Student: The target is a bacterial LysR family transcriptional regulator.

Target sequence: MSLVQLEYFVAIAEEGNIGRAAKRLHVSQPPLSRQLKSLEEELGADLFKRTPRGVQLLPHGKRFLEHARRILAEVEQAKICLAPLASHRPA

Starting binder: SSSIIISAIYNALDAILDGIIIILRAALSRGRRRGGRGDGRRTDRLLDKAFNASLNALRLLRKLIEALRAASS

This is the structural model for those sequences.
Amino acid sequence: MSLVQLEYFVAIAEEGNIGRAAKRLHVSQPPLSRQLKSLEEELGADLFKRTPRGVQLLPHGKRFLEHARRILAEVEQAKICLAPLASHRPA
Amino acid sequence: SSSIIISAIYNALDAILDGIIIILRAALSRGRRRGGRGDGRRTDRLLDKAFNASLNALRLLRKLIEALRAASS
């Protein structure tokens, strides 16, 4: 699993649609779908079901989304705190 | 002069992220090992524990980074 897979998962969950998530992330749809499938295979569980309008979170997907958001936020805060140590010069 | 420490912090972050997958796969495998019964509550509790442990590890890492920033001033 990677931060990219978590970011892709959250975008798809929030948009409810893989095409809209791809547009939001500025990526094409095939790599987005591939990374989501890879994440589900690694977890051994489906996170979404297909619907007429796109995708809908399954119960494990809803719990995974709650946790994924918290993990991504904490990673971002750690990066912000680390940036001054990695560089003492402003950009 | 802190490049070794910064590299160690990035390595710790990567290890935490890799550990999340290992723990989550173990939790899901345990929930399914007994014939695929609908033990979603046990699986959800194992996932919650795994995510909470991972989140706590990230928070400790952030506190270490904050302490290093304070000491470097």

Tutor: Every structure and binding outcome here is a computed prediction, not a measurement.

Student: Does changing binder Tyr10 to Val, Ile65 to Val and Arg69 to Phe raise, lower or preserve binding?

Tutor: It lowers predicted binding, so the start remains the working design. Tyr10 and Ile65 originally rest on target Leu82, and Arg69 on target Cys81, Pro84 and Leu85. The variant cannot be placed reliably. Smaller valines may cover this nonpolar patch poorly, but no substitution is isolated.

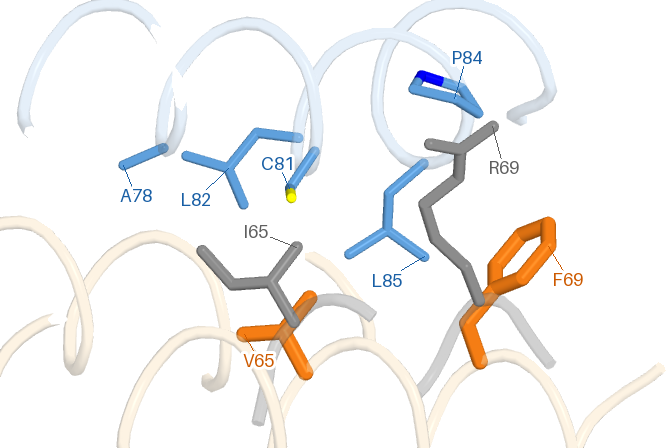
Arg69 to Phe and Ile65 to Val, old side chains gray and new orange, with target residues including Cys81, Leu82 and Leu85 in blue. These views use one predicted model apiece and draw its polar contacts as dashes; the text goes by what most predictions agree on, which may be fewer bonds.

Student: Leu28 to Phe with Gly40 to His: gain, loss or wash?

Tutor: A predicted gain, and both are kept. In the first helix, Phe28 retains target Ala45 and trades target Leu43 for His60, while His40 in the binder's loop grazes target Pro59. An aromatic ring may suit the target histidine, though either substitution could contribute.

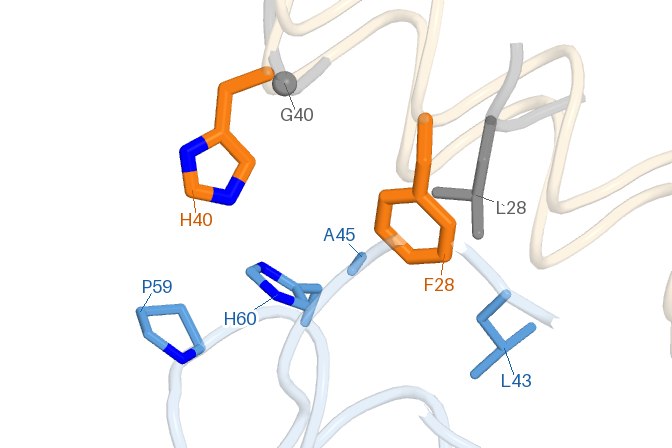
Leu28 to Phe and Gly40 to His, with target Leu43, Ala45, Pro59 and His60.

Student: How do Ser2 to Asn, Gly38 to Pro and Asp44 to Leu affect the favourability of binding?

Tutor: It goes up in the prediction, and all three carry forward. In the second helix, Leu44 lies against target His60 and Arg63, where aspartate meets only Arg63. Asn2 gives up a hydrogen bond to target Leu85's backbone, and Pro38 has no steady partner here. Added nonpolar contact or a stiffer loop might help.

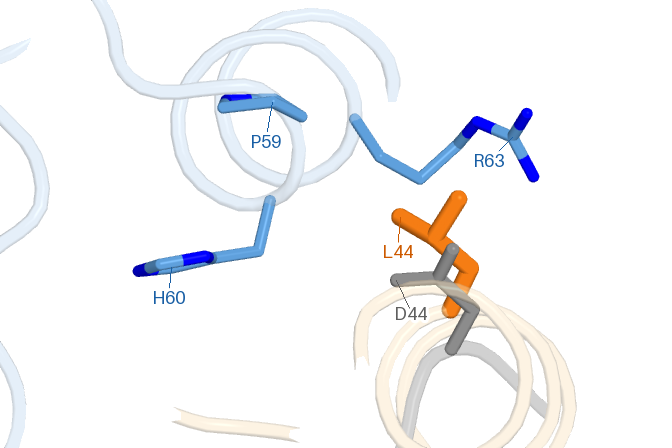
Asp44 to Leu, with target Pro59, His60 and Arg63.

Student: Do Asp39 to Gly and Arg69 to Val disrupt association?

Tutor: No, predicted association is promoted, and both join the working design. Val69 keeps target Pro84 and Leu85 but releases Cys81, and Gly39 brushes target His60. Binder Leu47 shifts from target His60 to Arg63 and His67. Valine plausibly suits its nonpolar neighbours, but the loop substitution may matter too.

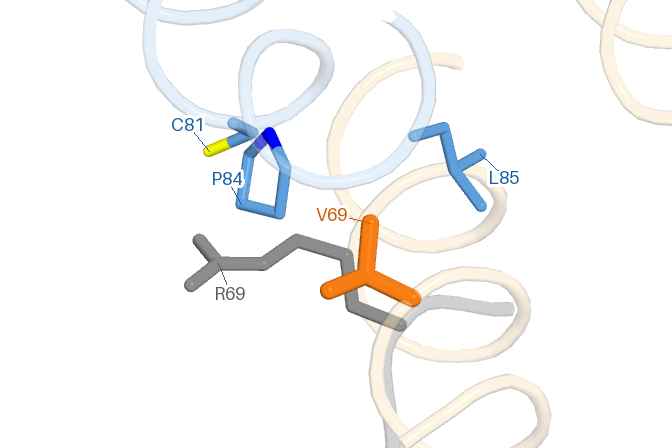
Arg69 to Val, with target Cys81, Pro84 and Leu85.

Student: Is Asp48 to Glu predicted to improve on the working design?

Tutor: No, it is a large step backward. Both acids form a salt bridge with target Arg63 and a hydrogen bond with target His67, but glutamate loses the close packing against them, as does binder Leu47. Its extra methylene probably spoils the spacing, and Asp48 stays.

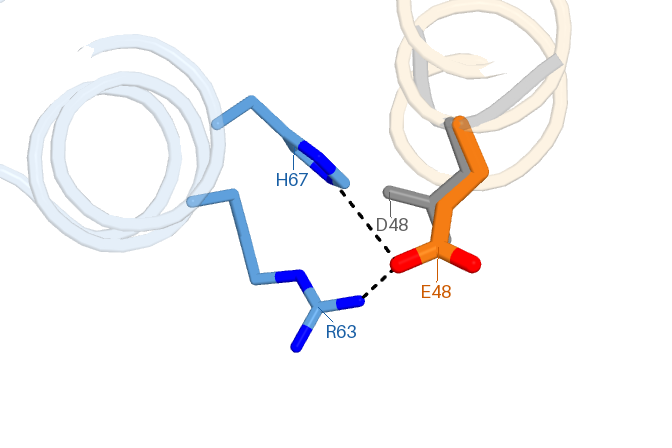
Asp48 to Glu, with target Arg63 and His67.

Student: With Leu17 to Ile and Leu24 to Arg, is binding stronger or weaker?

Tutor: Much weaker in the prediction, with no dependable bound structure, so both leucines stay. Leu17 normally sits against target Met1, Ser2 and Leu3, and Leu24 against target Leu43 and Phe64. Burying a charge beside the latter pair is probably costly, and isoleucine's different branching may also hurt.

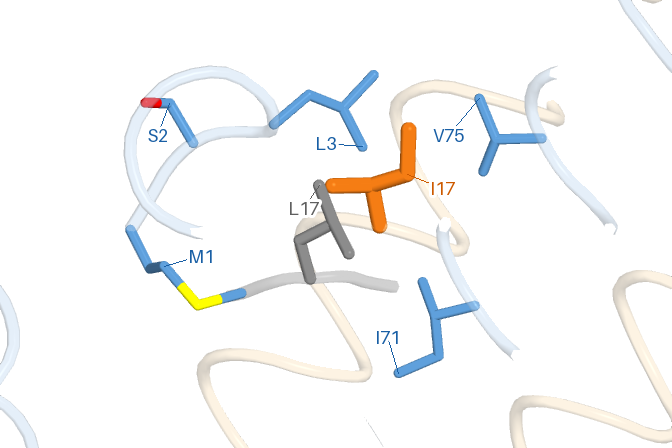
Leu17 to Ile, with target Met1, Ser2, Leu3, Ile71 and Val75.

Student: Does Arg25 to Met raise, lower or preserve binding?

Tutor: It sharply lowers predicted binding and is dropped. Methionine keeps target Leu43 and adds Glu42, while binder Asp18 loses its hydrogen bond to target Met1's backbone. These contacts hardly explain so large a fall; perhaps positive charge matters near the target's glutamates.

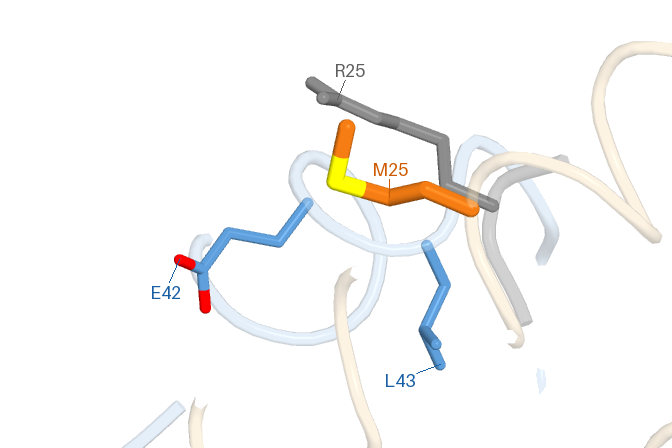
Arg25 to Met, with target Glu42 and Leu43.

Student: Leu17 to Lys plus Pro38 to Val: gain, loss or wash?

Tutor: A large predicted loss, and neither is kept. In the working design, Leu17 covers the target's first three residues, and Pro38 now meets target Ala45 and His60. The variant's placement is uncertain. Lysine may be too polar for its site, or valine may loosen the loop.

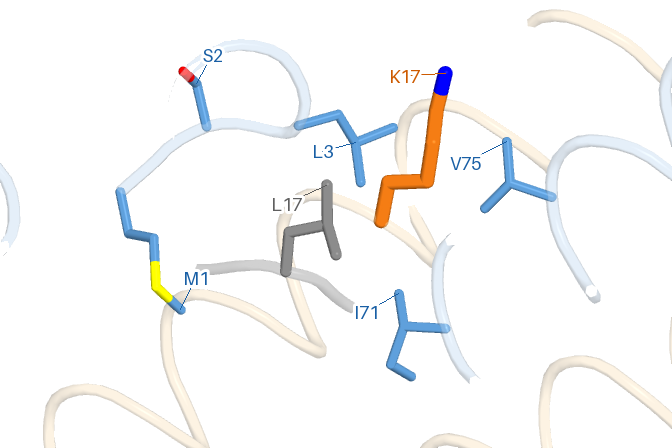
Leu17 to Lys, with target Met1, Ser2, Leu3, Ile71 and Val75.

Student: How does the favourability of binding respond to Gly39 to Asn, Leu58 to Gly and Leu68 to Val?

Tutor: It is computed to fall steeply, with no convincing complex, so all are discarded. Gly39 and Leu68 only skim the target, whereas Leu58 nestles against target Ile71, Glu74 and Val75. Glycine there removes the side chain and tends to destabilize helices, making it the likeliest cause, though unproven.

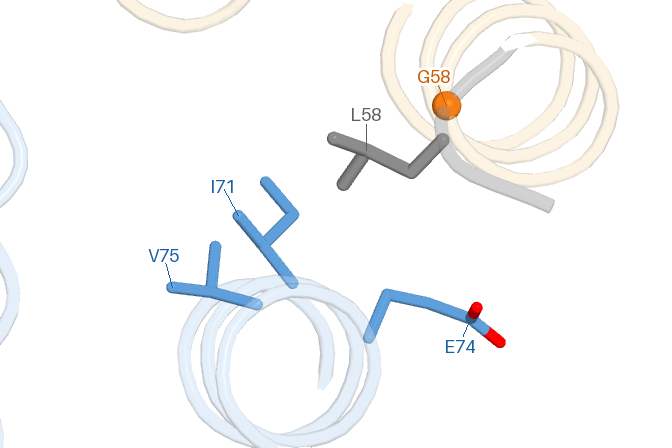
Leu58 to Gly, with target Ile71, Glu74 and Val75.

Student: Do Asp48 to Trp and Val69 to Ala disrupt association?

Tutor: Yes, severely in the model, so the working design stands. Trp48 touches target His67 but lacks aspartate's hydrogen bond to it and the salt bridge to target Arg63. Ala69 meets target Cys81 instead of Pro84 and Leu85. Losing the polar pairing may account for much of the damage.

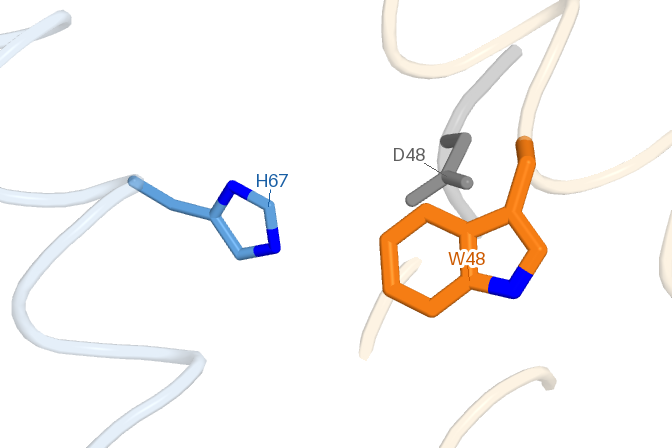
Asp48 to Trp beside target His67, with the old binder overlaid on the new pose.

Student: Is the variant with His40 to Ser and Arg59 to Lys a predicted improvement?

Tutor: No, it is roughly equal and is not adopted. Neither residue at loop position 40 holds a steady contact. Lys59 still leans on target Glu74 without arginine's salt bridge, suggesting that bridge is dispensable.

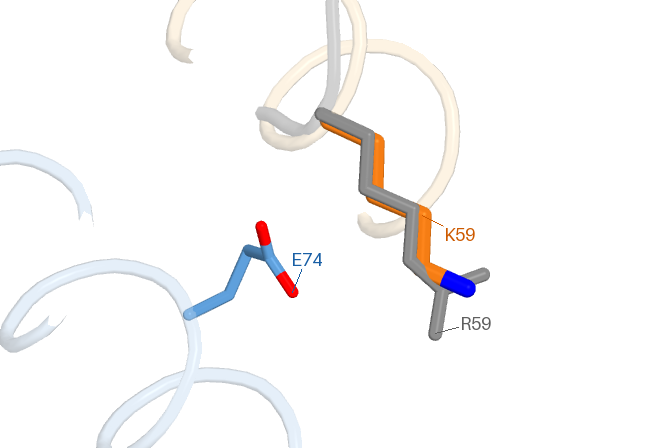
Arg59 to Lys, with target Glu74.

Student: Asp18 to Tyr with Glu66 to Met: stronger or weaker?

Tutor: Weaker, by prediction, so neither carries forward. Tyr18 loses aspartate's hydrogen bond to target Met1's backbone, while Met66 touches target Cys81 just as glutamate does. That points tentatively to position 18.

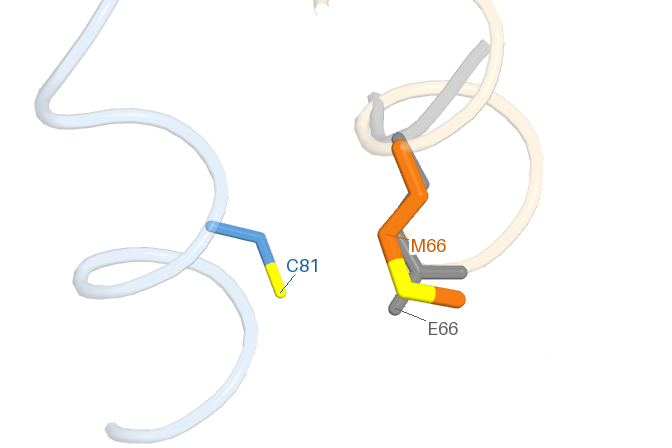
Glu66 to Met, with target Cys81.

Student: Do Tyr10 to Met, Ile20 to Leu and Phe28 to His raise, lower or preserve binding?

Tutor: They greatly lower predicted binding and are set aside. Met10 has little of tyrosine's contact with target Leu82, and Leu20 still meets target Met1. His28 gains hydrogen bonds to the backbone of target Leu43 and Gly44 but leaves His60, while binder Asp18 and Arg32 lose their bonds to the target backbone. The new bonds apparently cannot offset the losses.

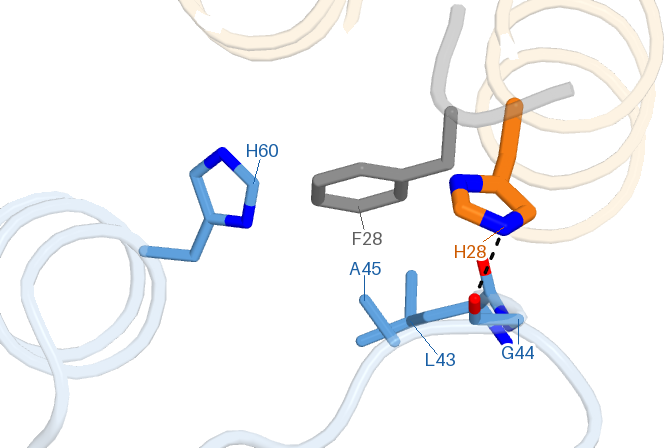
Phe28 to His, with target Leu43, Gly44, Ala45 and His60.

Student: Is Pro38 to Tyr a gain, loss or wash?

Tutor: A predicted loss, so proline stays. It tucks against target Ala45 and His60, whereas tyrosine finds no lasting contact. Proline's compact, rigid ring may hold the loop near the target.

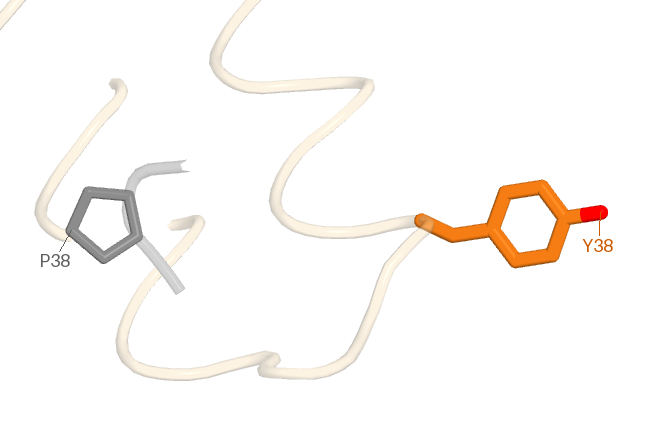
Pro38 to Tyr, with the old binder overlaid on the new pose and no target residue near enough to draw.

Student: What do Ile6 to Met, Ile21 to Tyr and Asp48 to Thr do to the favourability of binding?

Tutor: It drops steeply in the prediction, leaving no trustworthy pose, and none is retained. Ile6 ordinarily contacts target Leu82 and Ala86, and Ile21 target Met1, Glu42 and Leu43. Tyrosine may crowd that site, and neutral threonine cannot form a salt bridge with target Arg63, but their effects are inseparable here.

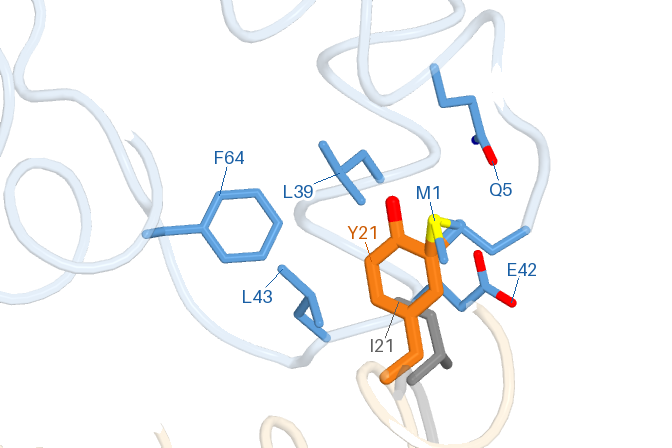
Ile21 to Tyr, with target residues including Met1, Glu42 and Leu43.

Student: Does Gly36 to Asp disrupt association?

Tutor: No, predicted association is promoted, and this becomes the working design. Neither residue at this loop position steadily touches the target, and binder Leu55 loses contact with target Glu74, so the contacts do not explain the gain. Aspartate might steady the arginine-rich loop.

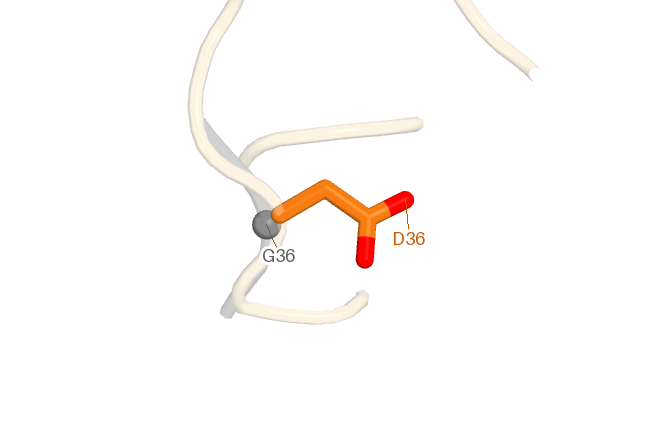
Gly36 to Asp, with no target residue near enough to draw.

Student: Which design is best overall?

Tutor: That one, with a confidently modelled interface and far better predicted binding than the start. It carries Ser2 to Asn, Leu28 to Phe, Gly36 to Asp, Gly38 to Pro, Asp39 to Gly, Gly40 to His, Asp44 to Leu and Arg69 to Val.

Final binder: SNSIIISAIYNALDAILDGIIIILRAAFSRGRRRGDRPGHRRTLRLLDKAFNASLNALRLLRKLIEALVAASS

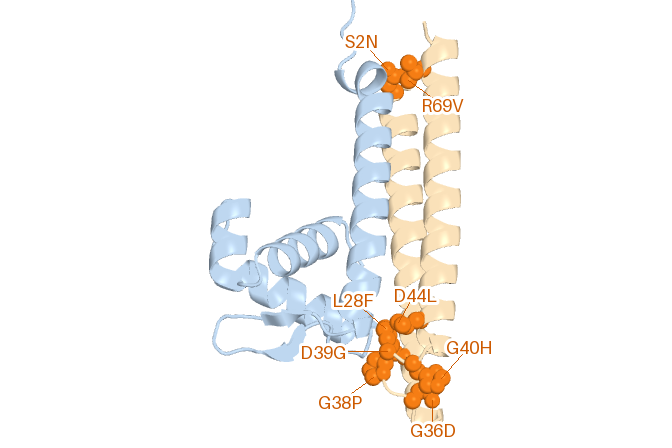
The whole final complex, target pale blue and binder pale orange, with side chains that differ from the start as orange spheres.

Student: What does this target want from a binder?

Tutor: The predictions favor two helices with a broad nonpolar face. Binder Leu17, Ile21 and Leu24 cover target Met1, Leu3, Leu43 and Phe64; binder Phe51, Leu55 and Leu58 gather around target Ile71; and binder Ile6, Tyr10, Ile65 and Val69 cover the patch around target Leu82. Near target His60, they favor binder Phe28, Pro38 and Leu44.

Among the binder's polar residues, they favor a short acid at 48 for target Arg63 and His67, arginine at 25 near target Glu42, and probably aspartate at 18 for target Met1's backbone. They argue against lengthening Asp48, replacing Arg25 with methionine or putting tyrosine at 38. Less directly, the combined variants warn against introducing charge at 17 or 24 and stripping the side chain from 58.